The starting design was an antibody Fv set against the strands and an adjoining loop of its target, the RQC P-site tRNA stabilizing factor.

Target sequence: MNKGIFKQNEICYNQTMRLDKFLKVSRLIKRRPVAKEVADKGRIKINGKLAKSSSDVKFNDTIEIRFGNKIVEVRVAELKEFTRKEDADKMYEMISETRITEEVE

Starting design: VH: EVQLVQSGAEVKKPGSSVKVSCKASGGTFIYGQLSWVRQAPGQGLEWMGVIIGIRGTTNYAQKFQGRVTITADESTSTAYMELSSLRSEDTAVYYCARRQVGPNRLGSWGQGTLVTVSS VL: NFMLTQPHSVSESPGKTVTISCTRSSGSIDDNHVQWYQQRPGSAPTTVIYEDSKRPSGVPDRFSGSIDSSSNSASLTISGLKTEDEADYYCQSMDYGVYIMVFGGGTKLTVL

Predicted structure:
Amino acid sequence: MNKGIFKQNEICYNQTMRLDKFLKVSRLIKRRPVAKEVADKGRIKINGKLAKSSSDVKFNDTIEIRFGNKIVEVRVAELKEFTRKEDADKMYEMISETRITEEVE
Amino acid sequence: EVQLVQSGAEVKKPGSSVKVSCKASGGTFIYGQLSWVRQAPGQGLEWMGVIIGIRGTTNYAQKFQGRVTITADESTSTAYMELSSLRSEDTAVYYCARRQVGPNRLGSWGQGTLVTVSS
Amino acid sequence: NFMLTQPHSVSESPGKTVTISCTRSSGSIDDNHVQWYQQRPGSAPTTVIYEDSKRPSGVPDRFSGSIDSSSNSASLTISGLKTEDEADYYCQSMDYGVYIMVFGGGTKLTVL
């Protein structure tokens, strides 16, 4: 059994999901067209690399999202096609939330 | 600027445990990703484990699995690394290191804590 | 899981340029950002390059980082070498698949 994996499920380990769908289902960004726009404008990174709306998301991926006044970083904890509203936040673990109060862009 | 201040040097006997602290000062947020890294005399850097997120989820290097426990106390902005069943080869300087998110922010390293394991 | 391999030591004269390599054993060097740390004797490491090629504030622009996909490696280049650059240098990358931090073995830079 592989140690050191936060939530170990060998079947789900190789599963992928489109970034825009993950953001919608997890409710990190409620509307898929908004998720697509945010990603395609270079505001989302997966594992430190710029991502597109069509980018693959895997278990344990770290997603950094730059909203207008803050940067949110999450770890992908579950990949589900559908979730109930009260369970959506179980799809990710919030790593950090940093307000952008600095000028420089 | 977040600075990481670690507890002082320790001398331990084989078979005992050590618990090293790492306190964030000059800032209030300890979470994100905080790793523990050690360095034996004359050797390279060796990653031990990480604590992430608000829930304090941990992941450990396989070499230390079962011997290391990383925790955090949000109220004091302090993280801890406990290493049990100490051996002489655990003699090393132990560092905490934090990765920051956001524009142009640097990772921070604590000053290091020497742990000497001898009879 | 992958390893990062560095030369054990490199040396060069003041004023010259040195390049320290960091080769990834499996998977692509492009998958994860590479950081570089400088460690002087008796001191904690400090970051000299993050996200492959970016310099923290206060790090001189004679320090540069690059990625070579064809050799599956990262490089730290130090131009205009100064005696104060004599230190140990470590590359580091994150393996997000298993959520571990991977360090290279370190390179001792001797400035003549």

Every structure and binding change described here is a computational prediction, not an observation. Residues are numbered sequentially along each chain, without an antibody numbering scheme.

In CDR-H2, heavy Ile54 paired backbone to backbone with target Met94, and heavy Thr57 hydrogen-bonded to target Glu93. In CDR-H3, heavy Arg99 formed a salt bridge with target Glu73. Light His33 and Asp52 met the target loop at Gly48 and Lys49. In CDR-L3, light Tyr96 rested against target Asn47 and Thr62, while light Tyr99 lay against target Phe6 and Arg75 and hydrogen-bonded to Thr62. Each mutant was made from, and compared with, the best design so far, called the incumbent.

## Heavy Ile30 to Arg, light Gly97 to Ser

Changing heavy Ile30 to Arg and light Gly97 to Ser improved predicted binding, and both were carried forward. Neither residue at heavy 30 made a steady contact. Light Gly97 had only grazed target Asn60, whereas Ser97 and its neighbour Tyr96 now made backbone hydrogen bonds to it, although light Asp52 lost its salt bridge to target Lys49. The new bonds may explain the gain, but neither substitution was tested alone.

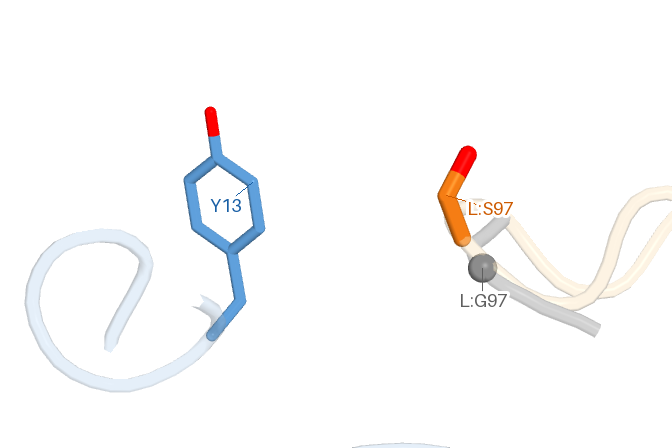
Light Gly97 to Ser, with the old residue in gray, the new side chain in orange and target Tyr13 in blue. Here and below, any dashes link polar atoms that lie close in one sampled model; the text counts only contacts that most of the models share.

## Heavy Asn59 to Met, heavy Asn104 to His

The mutant combining heavy Asn59 to Met with heavy Asn104 to His ranked lower and was dropped. Heavy 59 traded contact with target Phe6 for Arg75, and heavy 104 had no steady partner before or after. The pose shifted, and light Tyr99 also left target Phe6, suggesting a looser hold on that aromatic ring.

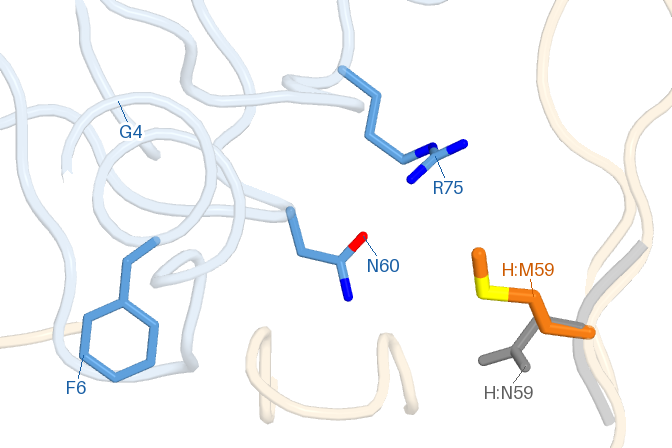
Heavy Asn59 to Met, with target Gly4, Phe6, Asn60 and Arg75.

## Heavy Tyr31 to Phe

Predicted binding was essentially unchanged by heavy Tyr31 to Phe, so Tyr stayed. Tyr had leaned on target Ser96 and Glu97, while Phe, in a shifted pose, only brushed Glu97 and Thr98. CDR-L3 also lost hydrogen bonds to target Asn60 and Thr62. The contacts did not explain why these losses cost so little.

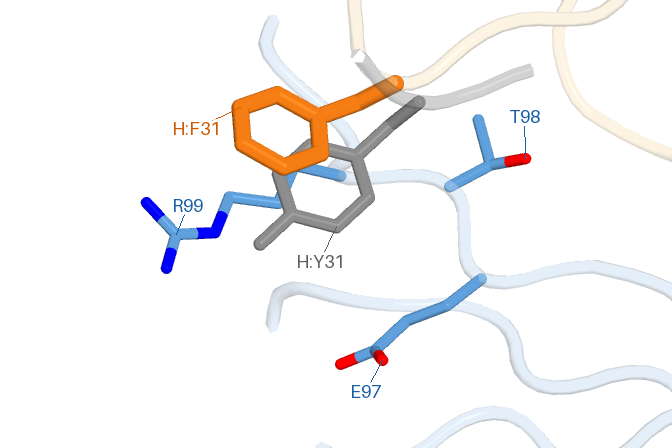
Heavy Tyr31 to Phe near target Glu97, Thr98 and Arg99, with the old binder laid onto the new pose.

## Light Tyr99 to His

Light Tyr99 to His weakened the modelled interaction, and the incumbent stood. Tyr had spanned target Phe6, Asn60 and Arg75 and hydrogen-bonded to Thr62. His kept only the Phe6 contact, and the pose moved. The smaller ring probably could not reach across this patch.

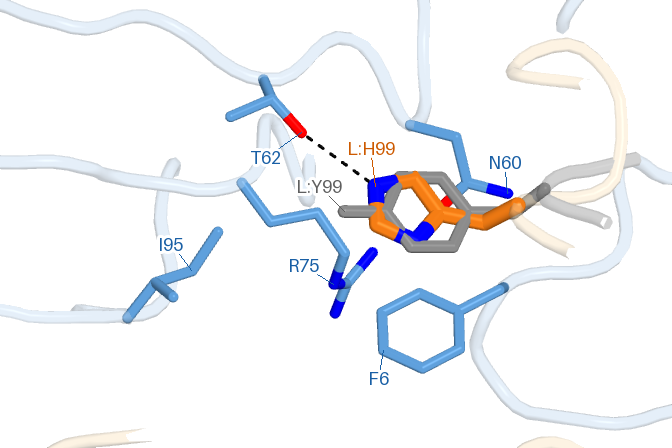
Light Tyr99 to His, with target Phe6, Asn60, Thr62 and Arg75.

## Heavy Gln33 to Glu, heavy Arg99 to Lys

With heavy Gln33 to Glu and heavy Arg99 to Lys, the mutant ranked higher and became the incumbent. Glu sat against target Ile95 as Gln had, and Lys preserved the salt bridge to target Glu73. These similar contacts did not account for the gain or show which substitution produced it.

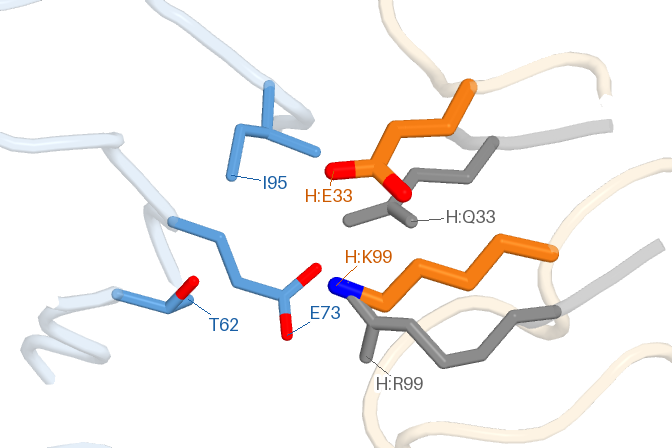
Heavy Arg99 to Lys and Gln33 to Glu, with target Thr62, Glu73 and Ile95.

## Light Tyr99 to Trp

Light Tyr99 to Trp was predicted to diminish binding and was not kept. Trp retained the contacts of Tyr with target Phe6, Asn60 and Arg75, reached Ile95 and hydrogen-bonded to the Asn60 backbone. More contact therefore did not mean a higher rank. Taken with the His result, this suggested that Tyr had the better size and shape for the site.

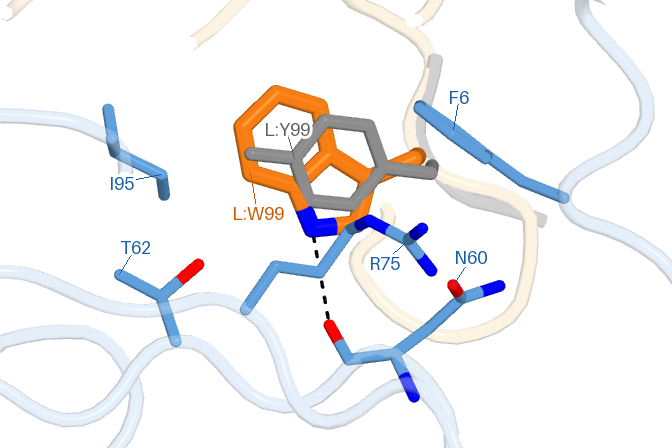
Light Tyr99 to Trp, with target Phe6, Asn60, Arg75 and Ile95.

## Heavy Asn59 to Gly, light Tyr96 to Ile

Pairing heavy Asn59 to Gly with light Tyr96 to Ile greatly reduced predicted binding, and both were discarded. Asn had nestled against target Ile5 and Phe6 and hydrogen-bonded to the Phe6 backbone, but Gly scarcely reached them. Ile kept the contact of Tyr with target Asn47 and also engaged Asn60. Removing the Asn side chain was a plausible cause, though the pairing left this unproven.

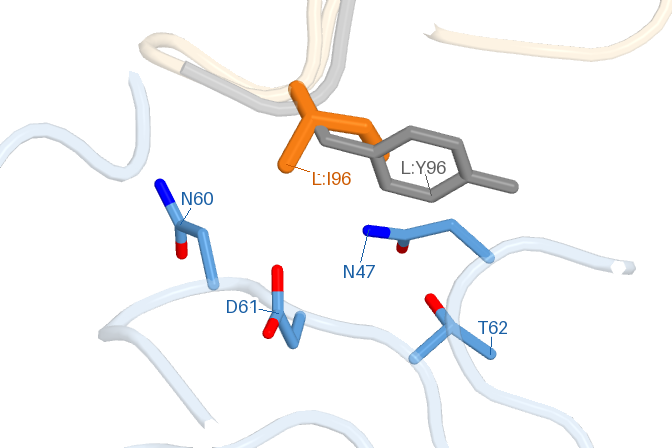
Light Tyr96 to Ile, with target Asn47, Asn60, Asp61 and Thr62.

## Heavy Thr58 to Ile

The heavy Thr58 to Ile mutant ranked lower, so Thr remained. Thr had skimmed target Gly4 and Phe6, and Ile made similarly faint contact with Ile5. Such marginal contacts offered no clear reason for the drop.

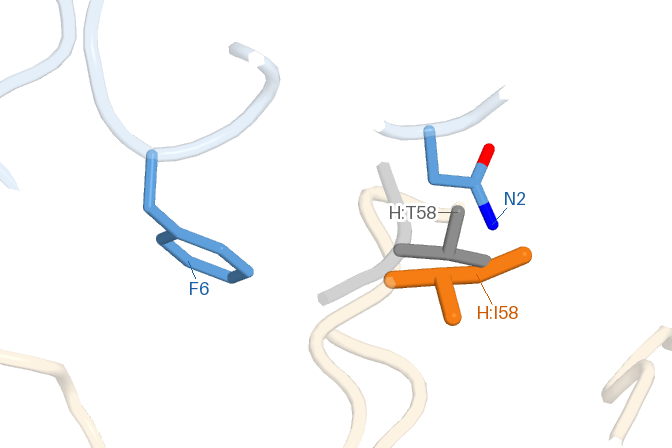
Heavy Thr58 to Ile, with target Asn2 and Phe6.

## Heavy Pro103 to Gly

Heavy Pro103 to Gly strengthened the modelled interaction and was adopted. Pro had no steady contact and Gly only grazed target Glu73, but neighbouring heavy Gly102 gained a backbone hydrogen bond to that glutamate. Proline restricts the backbone, so removing it may have let CDR-H3 settle against the target. The gain came despite a lost hydrogen bond between light His33 and target Gly48.

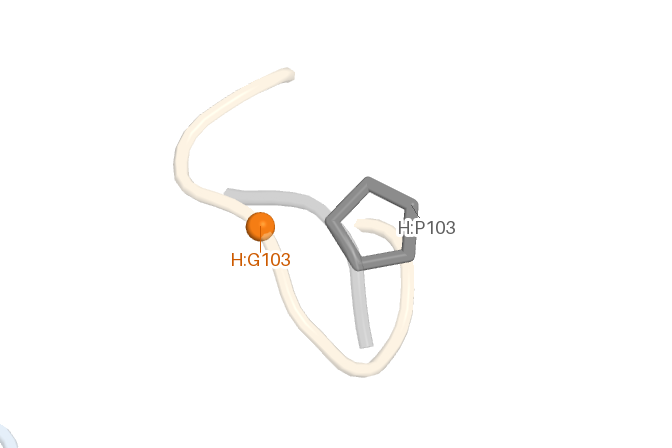
Heavy Pro103 to Gly, with no target residue close enough to be drawn.

## Light Tyr96 to Gln, light Val98 to Ala

Together, light Tyr96 to Gln and light Val98 to Ala were predicted to boost binding, and both joined the incumbent. Tyr had rested on target Asn47 with a backbone hydrogen bond to Asn60. Gln hydrogen-bonded to target Asn47, Thr62 and the Asn60 backbone, and touched Asp61. Light 98 stayed peripheral, while light Ser97 regained its backbone bond to target Asn60. An amide can both donate and accept hydrogen bonds, which likely suited this polar patch, although Ala may also have contributed.

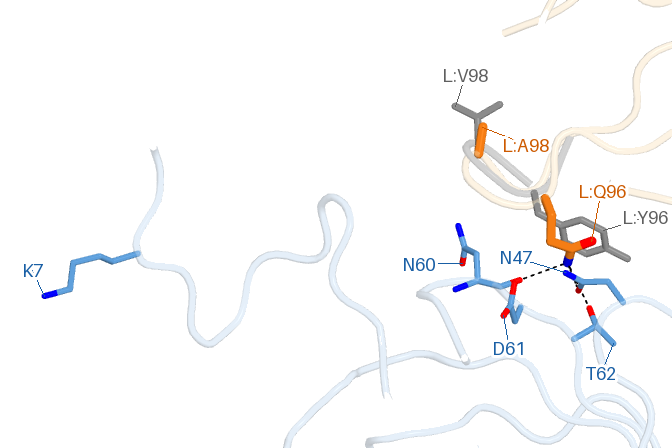
Light Tyr96 to Gln and Val98 to Ala, with target Lys7, Asn47, Asn60, Asp61 and Thr62.

## Light Ser97 to Phe, light Ala98 to Leu

Predicted binding was reduced by light Ser97 to Phe with light Ala98 to Leu, and neither was retained. Phe kept the backbone bond to target Asn60 and added contact with Tyr13, while Leu, like Ala, hardly met the target. The larger hydrophobic side chains may have been poorly buried, but no lost contact explained the result.

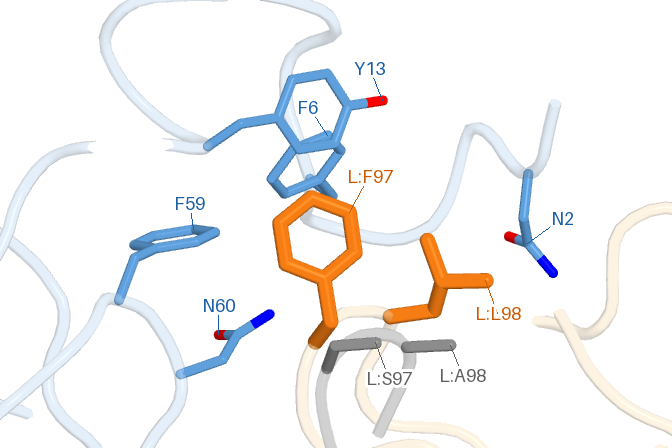
Light Ser97 to Phe and Ala98 to Leu, with target Asn2, Tyr13 and Asn60.

## Light Ser97 to Ala, light Tyr99 to Leu

Light Ser97 to Ala plus light Tyr99 to Leu ranked far lower, leaving the incumbent in place. Ala preserved the backbone bond to target Asn60. Leu held on to target Arg75 but lost the contact Tyr had made with Asn60, and a new salt bridge from heavy Glu33 to target Arg75 did not compensate. This fitted a preference for Tyr at light 99, though an effect of Ala could not be excluded.

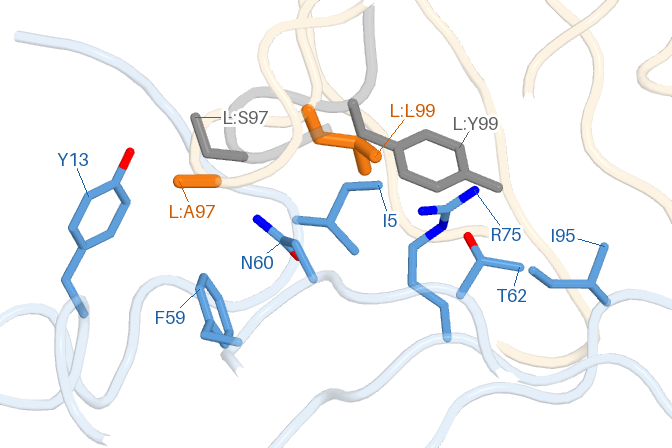
Light Tyr99 to Leu and Ser97 to Ala, with target Asn60, Thr62 and Arg75.

## Heavy Tyr31 to Thr

Heavy Tyr31 to Thr left predicted binding about the same and was not taken up. Tyr had lain against target Ser96, whereas Thr only brushed Ile95 and Ser96. As with Phe, the exact side chain seemed to matter little here.

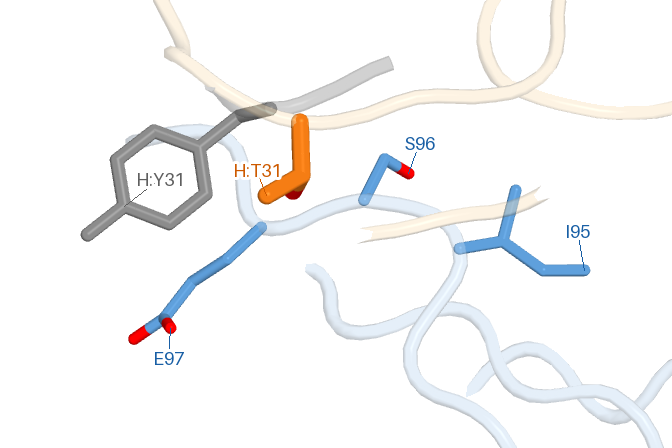
Heavy Tyr31 to Thr, with target Ile95, Ser96 and Glu97.

## Heavy Thr57 to Asp, light Asp30 to Phe

The modelled interaction became much weaker with heavy Thr57 to Asp and light Asp30 to Phe, and the pair was set aside. Thr had hydrogen-bonded to target Glu93. Its replacement formed a salt bridge with target Arg75 but also put a negative charge beside Glu93. Light 30 kept its backbone bond to target Lys49. Charge repulsion was a likely contributor, although the substitutions were not separated.

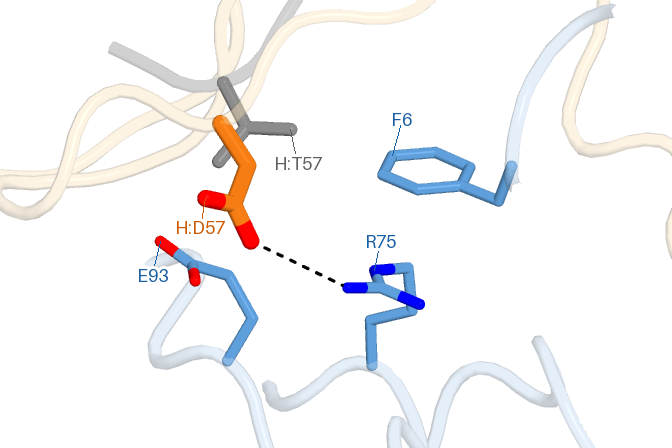
Heavy Thr57 to Asp, with target Phe6, Arg75 and Glu93.

## Heavy Gly32 to Ile

The heavy Gly32 to Ile mutant ranked about level with the incumbent, which was retained. Gly had formed a backbone-to-backbone hydrogen bond with target Ile95, and its replacement made only glancing contact there. Why losing the bond had no clear cost was not evident.

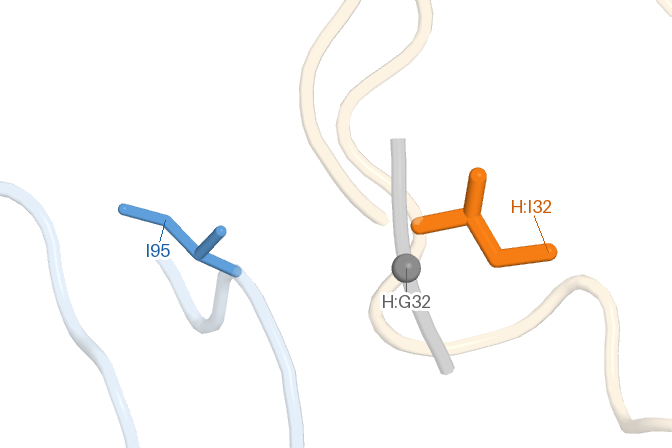
Heavy Gly32 to Ile, with target Ile95.

## Heavy Phe29 to Ser

Heavy Phe29 to Ser improved predicted binding and was kept. Phe had no steady partner, but Ser sat against target Thr98 and hydrogen-bonded to it. Backbone-to-backbone bonds also appeared between heavy Thr28 and target Arg99, and between heavy Arg30 and target Glu97. The small polar residue may have allowed CDR-H1 to line up along the target strand.

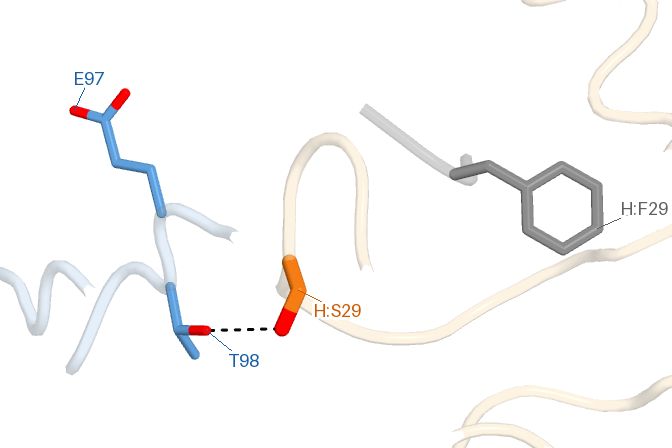
Heavy Phe29 to Ser near target Glu97 and Thr98, with the old binder laid onto the new pose.

## The final design and what the target favors

The last incumbent was the best overall, ranking far higher than the start with a confidently predicted interface. It carried heavy Ser29, Arg30, Glu33, Lys99 and Gly103, and light Gln96, Ser97 and Ala98.

Final design: VH: EVQLVQSGAEVKKPGSSVKVSCKASGGTSRYGELSWVRQAPGQGLEWMGVIIGIRGTTNYAQKFQGRVTITADESTSTAYMELSSLRSEDTAVYYCARKQVGGNRLGSWGQGTLVTVSS VL: NFMLTQPHSVSESPGKTVTISCTRSSGSIDDNHVQWYQQRPGSAPTTVIYEDSKRPSGVPDRFSGSIDSSSNSASLTISGLKTEDEADYYCQSMDQSAYIMVFGGGTKLTVL

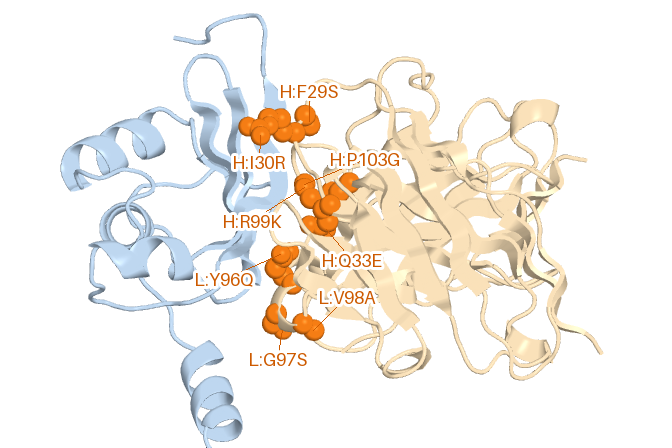
The whole final complex, with the target in pale blue, the binder in pale orange and side chains that differ from the start as orange spheres.

The predictions favored a CDR-H1 whose backbone paired with the target strand from Ile95 to Arg99, with a small polar residue at heavy 29 and some freedom at heavy 31 and 32. Target Glu73 was best met by a positive charge at heavy 99 and the backbone of heavy Gly102, with flexible Gly at heavy 103. Heavy Ile52 and Val101 supplied hydrophobic contact with target Ile95 and Ile71 respectively, and neutral heavy Thr57 hydrogen-bonded to target Glu93. On the light chain, Asp30 and His33 held the target loop at Lys49, and the favored CDR-L3 had an amide at 96, small residues at 97 and 98, and Tyr at 99.

The predictions argued against His or Trp at light 99 and Ile at heavy 58. On the evidence of paired substitutions only, they also disfavored Leu at light 99, bulky hydrophobic residues at light 97 and 98, replacing heavy Asn59, and an acidic side chain beside target Glu93.